# A nanobody against a HalX domain

Our target was a HalX domain-containing protein from Halobacteria. The site was mostly helical and strongly acidic, with glutamates and aspartates set among leucines and other nonpolar residues. Nothing was measured in the lab: all structures and outcomes here were computational predictions.

The target sequence: MLFDEVTDLIDDHSRDELESQLTELRDEQEELAAGYDVESLDEFREQLAEENFSAAELRERRNVIATWEAINTELGLVKHALQLYDDVVELSSPRTDSHSTLA

The starting nanobody: QVQLVESGGGLVQAGGSLRLSCAASGFTISDYNTHWYRQAPGKEREWVAAIGKNGGSTHYADSVKGRFTISRDNAKNTVYLQMNSLKPEDTAVYYCNVRPLFLFLSGENYWGQGTQVTVSA

Numbering ran sequentially along each chain, with no antibody scheme. At the outset, the binder's framework lay against target D16, E17 and S20, its CDR2 faced E24 and E28, and its greasy CDR3 reached across to E74. Each trial made swaps in the incumbent, the best design so far, and was judged against it.

## The tip of CDR3

Trial 1 combined L103A and L105I. Binder L103 had packed on target H13 and Q21, with a backbone hydrogen bond to E74, while L105 only grazed A70 and E74. Per the model, binding moved neither up nor down, so the incumbent stayed. A103 kept little contact, but I105 settled on E74 and L77, and binder F104 moved onto H13, E17 and L18, perhaps making up the loss.

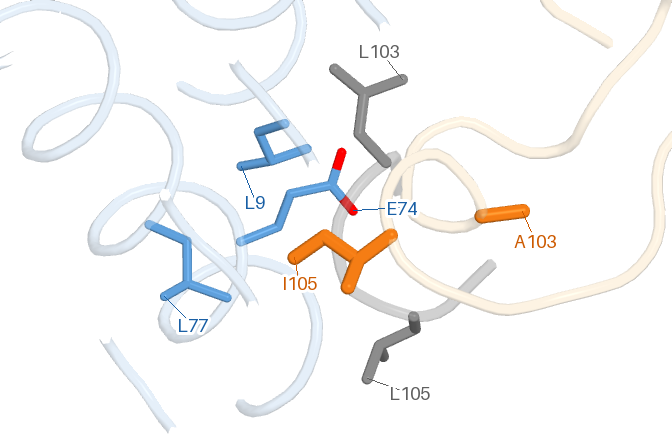
L103A and L105I near target L9, E74 and L77, with old side chains gray, new ones orange and target residues blue. These views use one predicted model apiece and draw its polar contacts as dashes; the discussion ignores those that don't recur across predictions.

Trial 2 paired F102G with L103R. Binder F102 had covered target L25, A70, I71 and E74, next to L103 on H13 and Q21. On this prediction, the pair would make binding no different, and it was set aside. Both new residues hardly met the target, while binder F104 gained Q21 and L105 gained L9. The loop apparently had more than one way to sit.

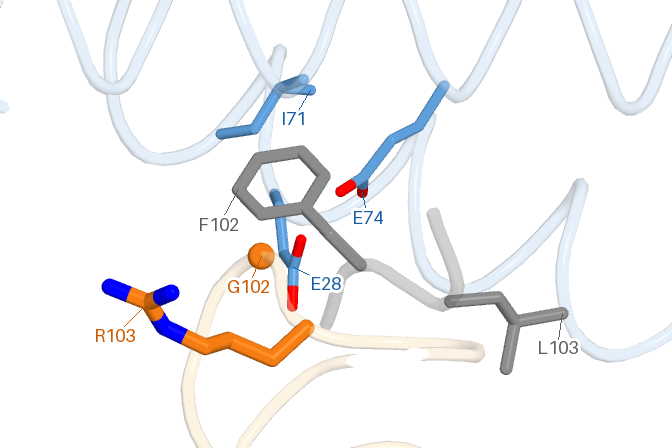
F102G and L103R near target E28, I71 and E74.

Trial 3 tried L105I with S106N. Binder L105 had brushed target A70 and E74, and S106 had no steady partner. When these swaps were modeled, the complex was essentially unaffected, and neither was kept. I105 skimmed A70 and N106 stayed free, so little had changed at the interface.

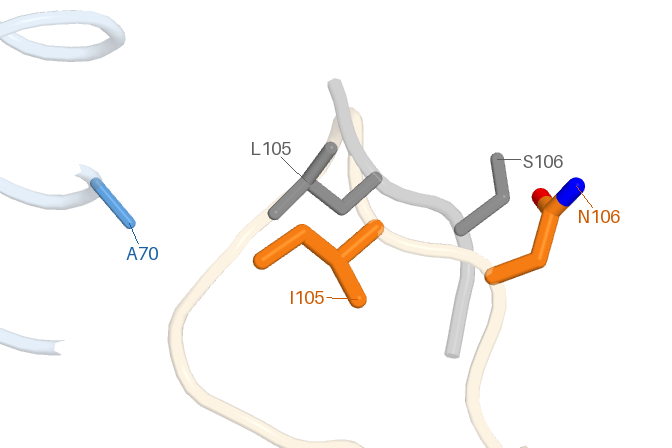
L105I and S106N near target A70.

Trial 4 brought I29L in CDR1 together with F102R. Binder I29 had no steady contact, and F102 lay on the patch around target I71. With both in place, the binder was predicted to outbind the incumbent, and it took over. The pose shifted: R102 formed a salt bridge with target E28, binder N33 hydrogen-bonded to E24, and L103 packed on A70. A positive charge plausibly suited this acidic surface, although L29, still out of contact, could have contributed.

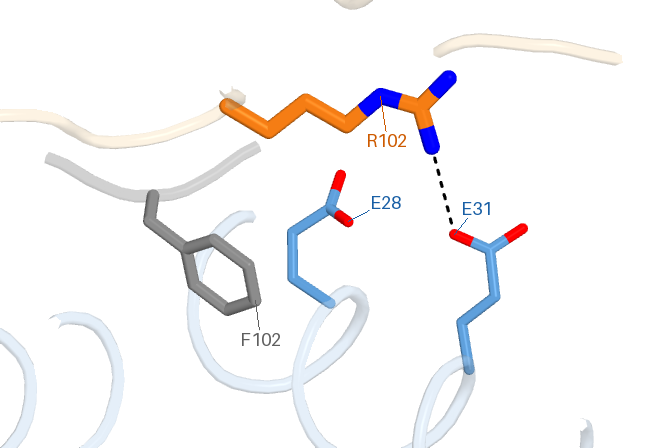
F102R near target E28 and E31.

## CDR3 and CDR1 around target E74 and E24

Trial 5 made F104K and S106P. By now binder F104 nestled among target H13, L18, Q21 and V78, and both it and S106 hydrogen-bonded to E74. Relative to the incumbent, the pair made a far poorer predicted binder and was dropped. The pose moved, and neither new residue held a contact. Lysine probably fitted the partly nonpolar pocket badly, and proline lacks both the hydroxyl and the backbone NH of serine.

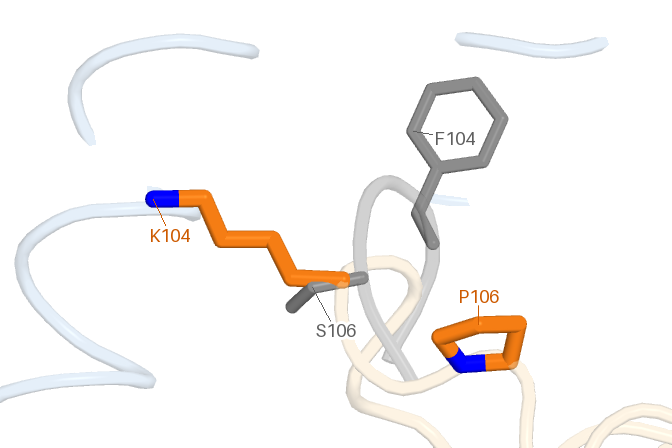
F104K and S106P, with no target residue close enough to draw.

Trial 6 was P100T, at a binder position with no steady target contact. The variant seemed, in the model, to bind less strongly, so proline stayed. T100 made no contact either, but binder S106 lost its hydrogen bonds to target E74. The rigid proline may have been holding the loop in shape.

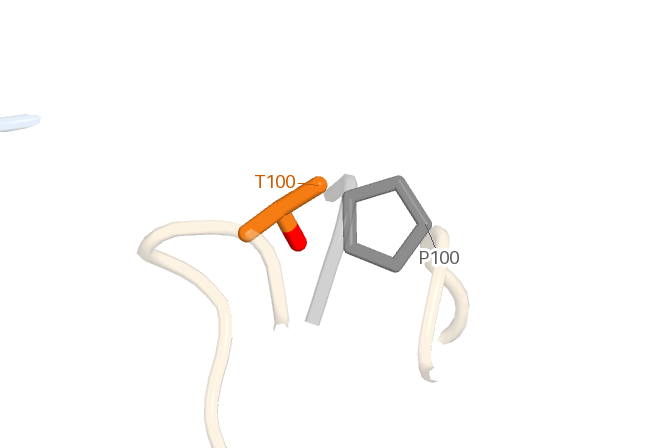
P100T, with no target residue close enough to draw.

Trial 7 tested F104A alone, trimming the ring that sat among target H13, L18, Q21 and V78. Computed binding moved downward, and the swap was discarded. A104 merely grazed L9 and E74, the pose shifted, and binder L103 left A70 and I71. The ring likely both filled the pocket and positioned its neighbors.

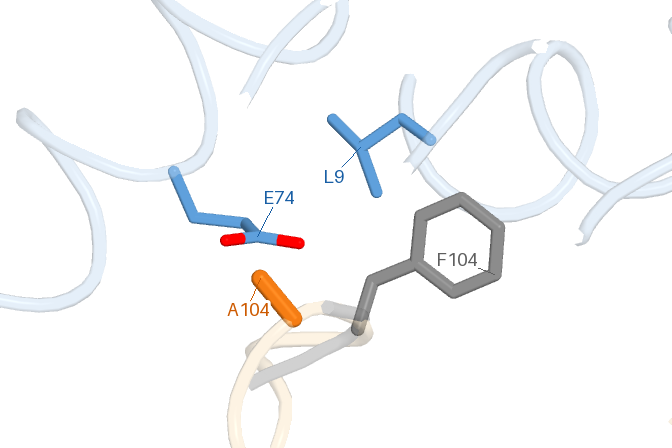
F104A near target L9 and E74.

Trial 8 turned to N33P in CDR1, where the asparagine packed on target E24 and hydrogen-bonded to it. On this prediction, binding would be weaker, so N33 remained. Proline preserved the packing but could not donate the hydrogen bond, the simplest explanation for the decline.

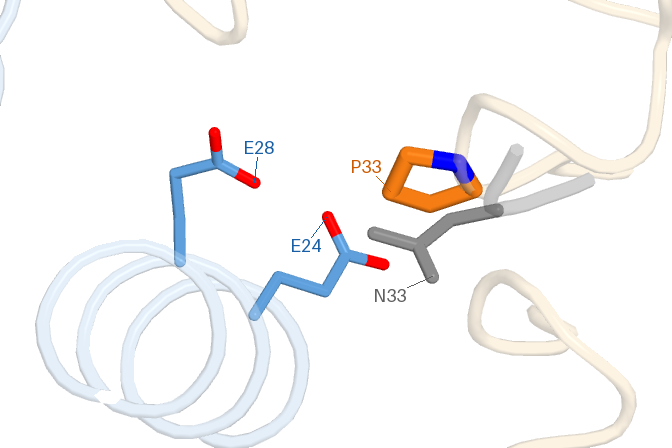
N33P near target E24 and E28.

Trial 9 combined F104Y and L105F. Binder F104 occupied its pocket, and L105 packed on target L9 and E74, its backbone bonded to E74. The modeled complex was destabilized, and the incumbent stood. In a shifted pose, Y104 lay on L9 and E74, outside the pocket, while F105 reached E5. Either the added hydroxyl or the bulkier neighbor may have displaced the loop.

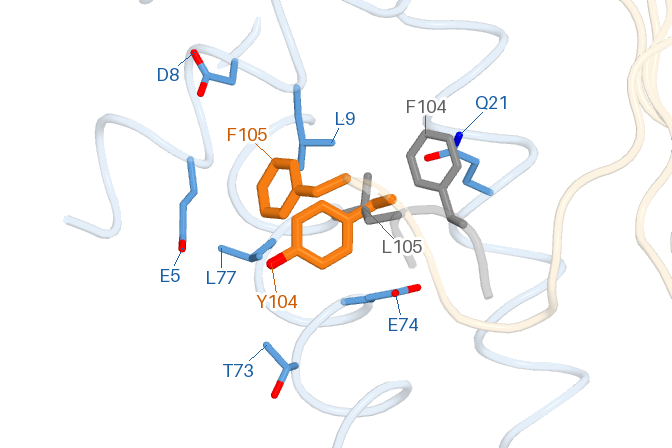
F104Y and L105F near target E5, L9, Q21, E74 and L77.

Trial 10 was L103N, replacing a binder leucine that now rested on target A70, I71 and E74. With asparagine there, the binder was predicted to underperform, and leucine was retained. N103 only brushed E74, and binder F104 lost V78. Position 103 had tolerated paired swaps in the starting pose, but on this nonpolar patch it seemed to need a hydrophobic side chain.

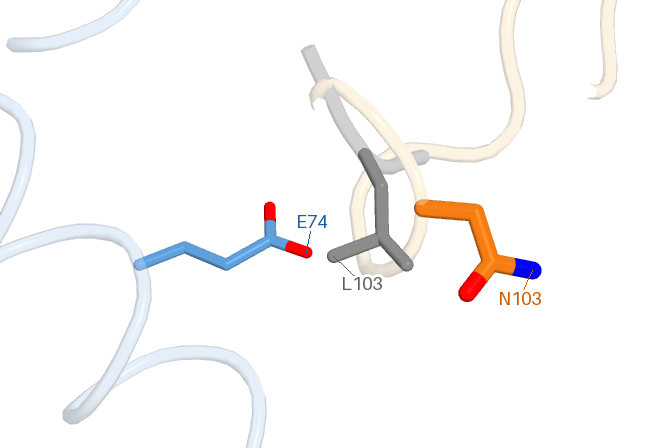
L103N near target E74.

Trial 11 made N109Q, further along CDR3, where the binder had no steady contact. This gave a better predicted binder, which became the incumbent. Q109 had no steady partner either, so the contacts did not explain the gain.

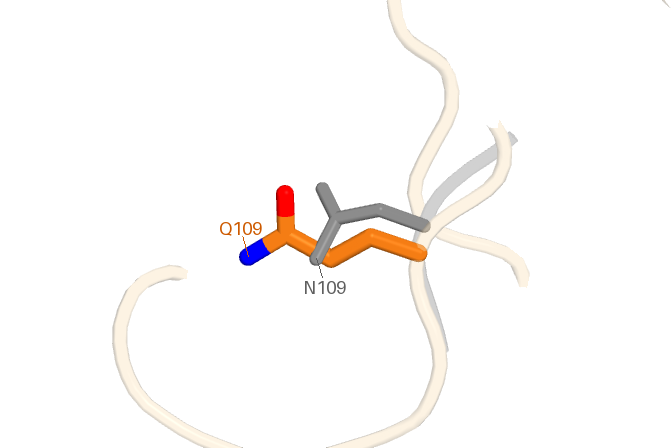
N109Q, with no target residue close enough to draw.

## CDR2 and the loops beside it

Trial 12 paired H59K in CDR2 with F104M. Binder H59 packed on target S20, and F104's pocket now included E17. The variant was computed to bind far less strongly and was rejected. K59 still met S20, and M104 filled part of the pocket, but it lost V78 and the backbone bond to E74. Binder L103 also left A70 and I71. A flexible chain may have braced the loop less well than a ring, though K59 could share the blame.

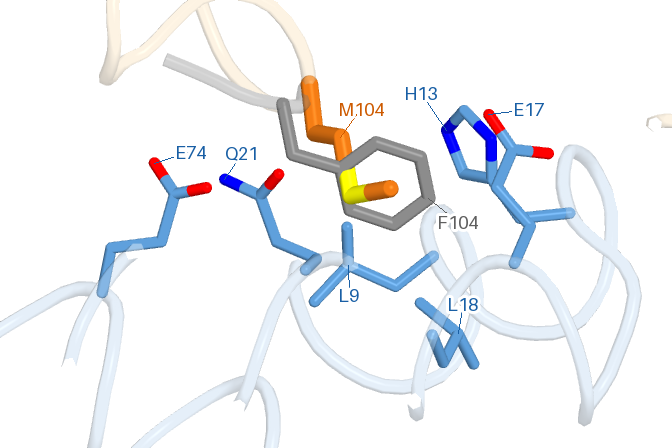
F104M near target L9, H13, L18, Q21 and E74.

Trial 13 took F104M with S106Y, changing the pocket residue and the serine bonded to target E74. Per the model, binding moved downward, and the incumbent held. M104 kept its backbone bond to E74 but again missed V78, while Y106 traded E74 for a hydrogen bond to E5. Either loss might have mattered.

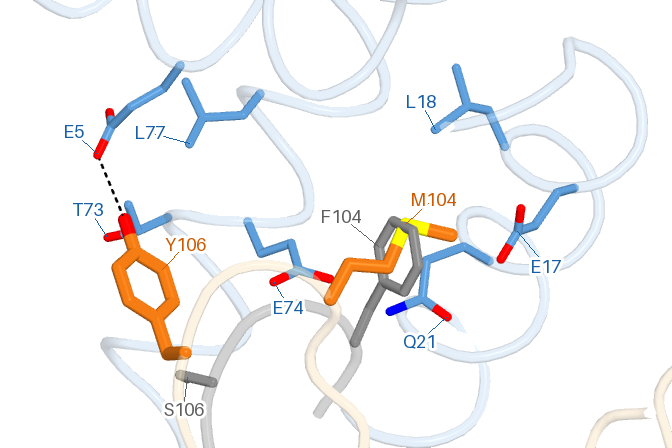
F104M and S106Y near target E5, L18, Q21 and E74.

Trial 14 combined G52L in CDR2 with L101G in CDR3. Binder G52 had no steady contact, and L101 just grazed target T67. On this prediction, the pair would make binding stronger, and both swaps were carried forward. L52 packed on target E24, as binder H35 now did too, while G101 made no contact. Leucine probably filled space beside the glutamate's carbon chain, and glycine may have eased the loop, but their effects were not separated.

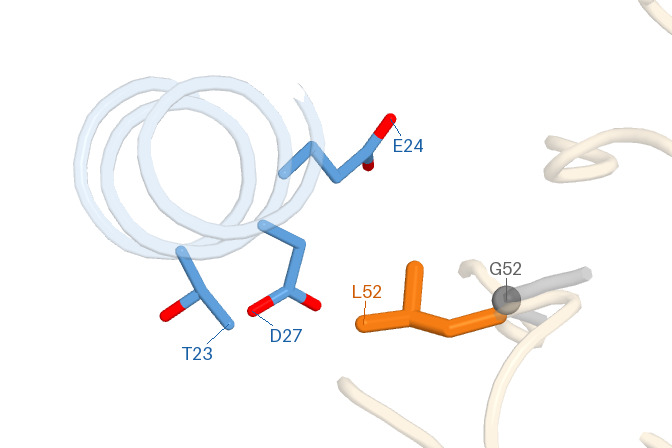
G52L near target T23, E24 and D27.

## The faces toward target E24 and L18

Trial 15 made N33Y and A50S. Binder N33 hydrogen-bonded to target E24, and A50 lightly touched S20 and E24. When these were modeled, the complex was greatly destabilized, and both were dropped. No reliable pose emerged, so crowding by tyrosine near E24 was only a guess.

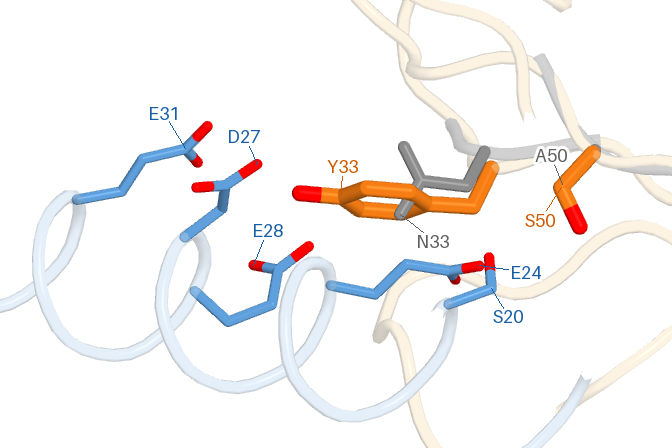
N33Y and A50S, laid onto the earlier pose, near target S20, E24 and E28.

Trial 16 was F104S, at the binder ring lodged among target H13, E17, L18, Q21 and V78. With serine in place, predicted binding fell far below the incumbent's, so phenylalanine stayed. S104 scarcely reached E74, and binder R102, L103 and L105 all lost packing. As with alanine, a small side chain seemed unable to anchor the loop.

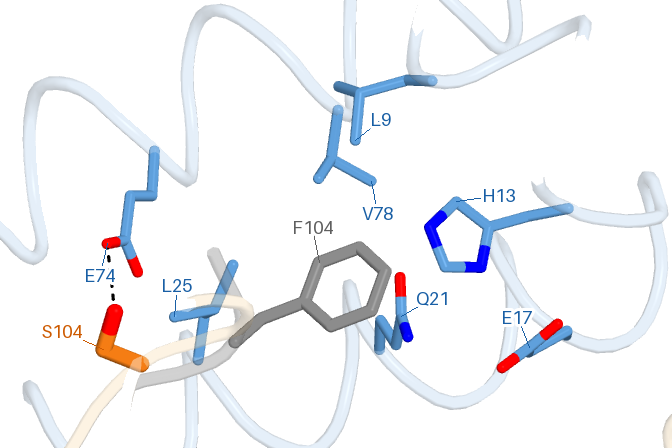
F104S near target H13, E17, Q21, E74 and V78.

Trial 17 joined N33R with F104L, altering the binder's hydrogen bond to target E24 and its ring in the pocket. The result was a far poorer predicted binder and was not kept. The model could not place it with confidence, leaving the cause unclear. An extra positive charge was evidently no guarantee, even on this acidic target.

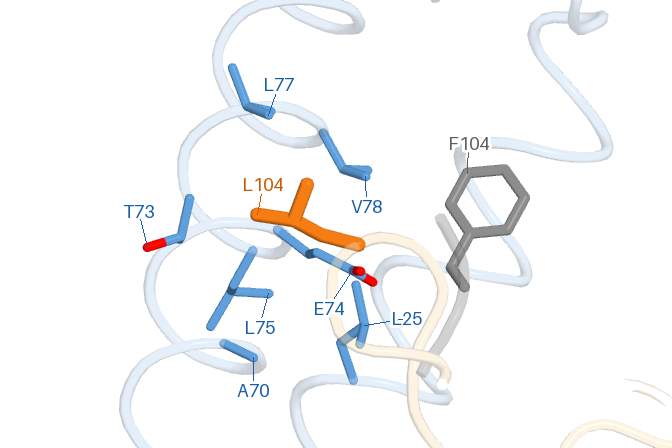
F104L, laid onto the earlier pose, near target L25, E74, L77 and V78.

Trial 18 combined H35Y in CDR1 with L105V. Binder H35 packed on and hydrogen-bonded to target E24, while L105 lay on L9 and E74. This variant seemed, by computation, to bind far less strongly, and the incumbent remained. Its pose was too uncertain to read. Tyrosine may have crowded E24, or valine may have fallen short of L9.

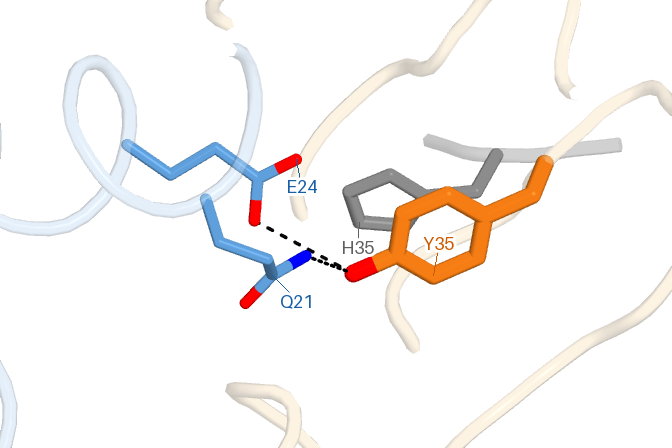
H35Y near target Q21 and E24.

## The whole interface

The best design came from trial 14 and carried I29L, G52L, L101G, F102R and N109Q. Its predicted binding was far better than the start's, with moderate confidence in the interface.

Its sequence: QVQLVESGGGLVQAGGSLRLSCAASGFTLSDYNTHWYRQAPGKEREWVAAILKNGGSTHYADSVKGRFTISRDNAKNTVYLQMNSLKPEDTAVYYCNVRPGRLFLSGEQYWGQGTQVTVSA

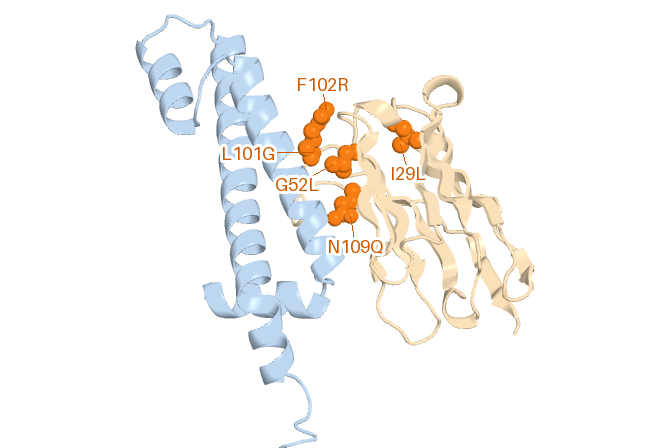
The final complex, with the target pale blue, the binder pale orange and side chains that differ from the start as orange spheres.

So what did this target want? The predictions favored a hydrophobic CDR3 tip: phenylalanine at 104 against target H13, E17, L18, Q21 and V78, leucine at 103 on A70 and I71, and leucine at 105 on L9. Target E74 took hydrogen bonds from the backbone of binder 104 to 106 and from the S106 side chain, with P100 perhaps shaping the loop.

Around target E24, they favored compact hydrogen-bond donors, binder N33 and H35, with L52 packing alongside and R99 forming a salt bridge. Positive side chains suited the neighboring acids: binder K53 bridged E28 and E31, and R102 finished packed on E28. Binder Y37, W47 and H59 held the stretch from target D16 to S20.

The predictions argued against shrinking F104, putting asparagine at 103 in this pose, or removing P100 or the hydrogen bond at 33. Other replacements at 104 and bulky residues at 33 or 35 also fared poorly, though those were tried only alongside other swaps.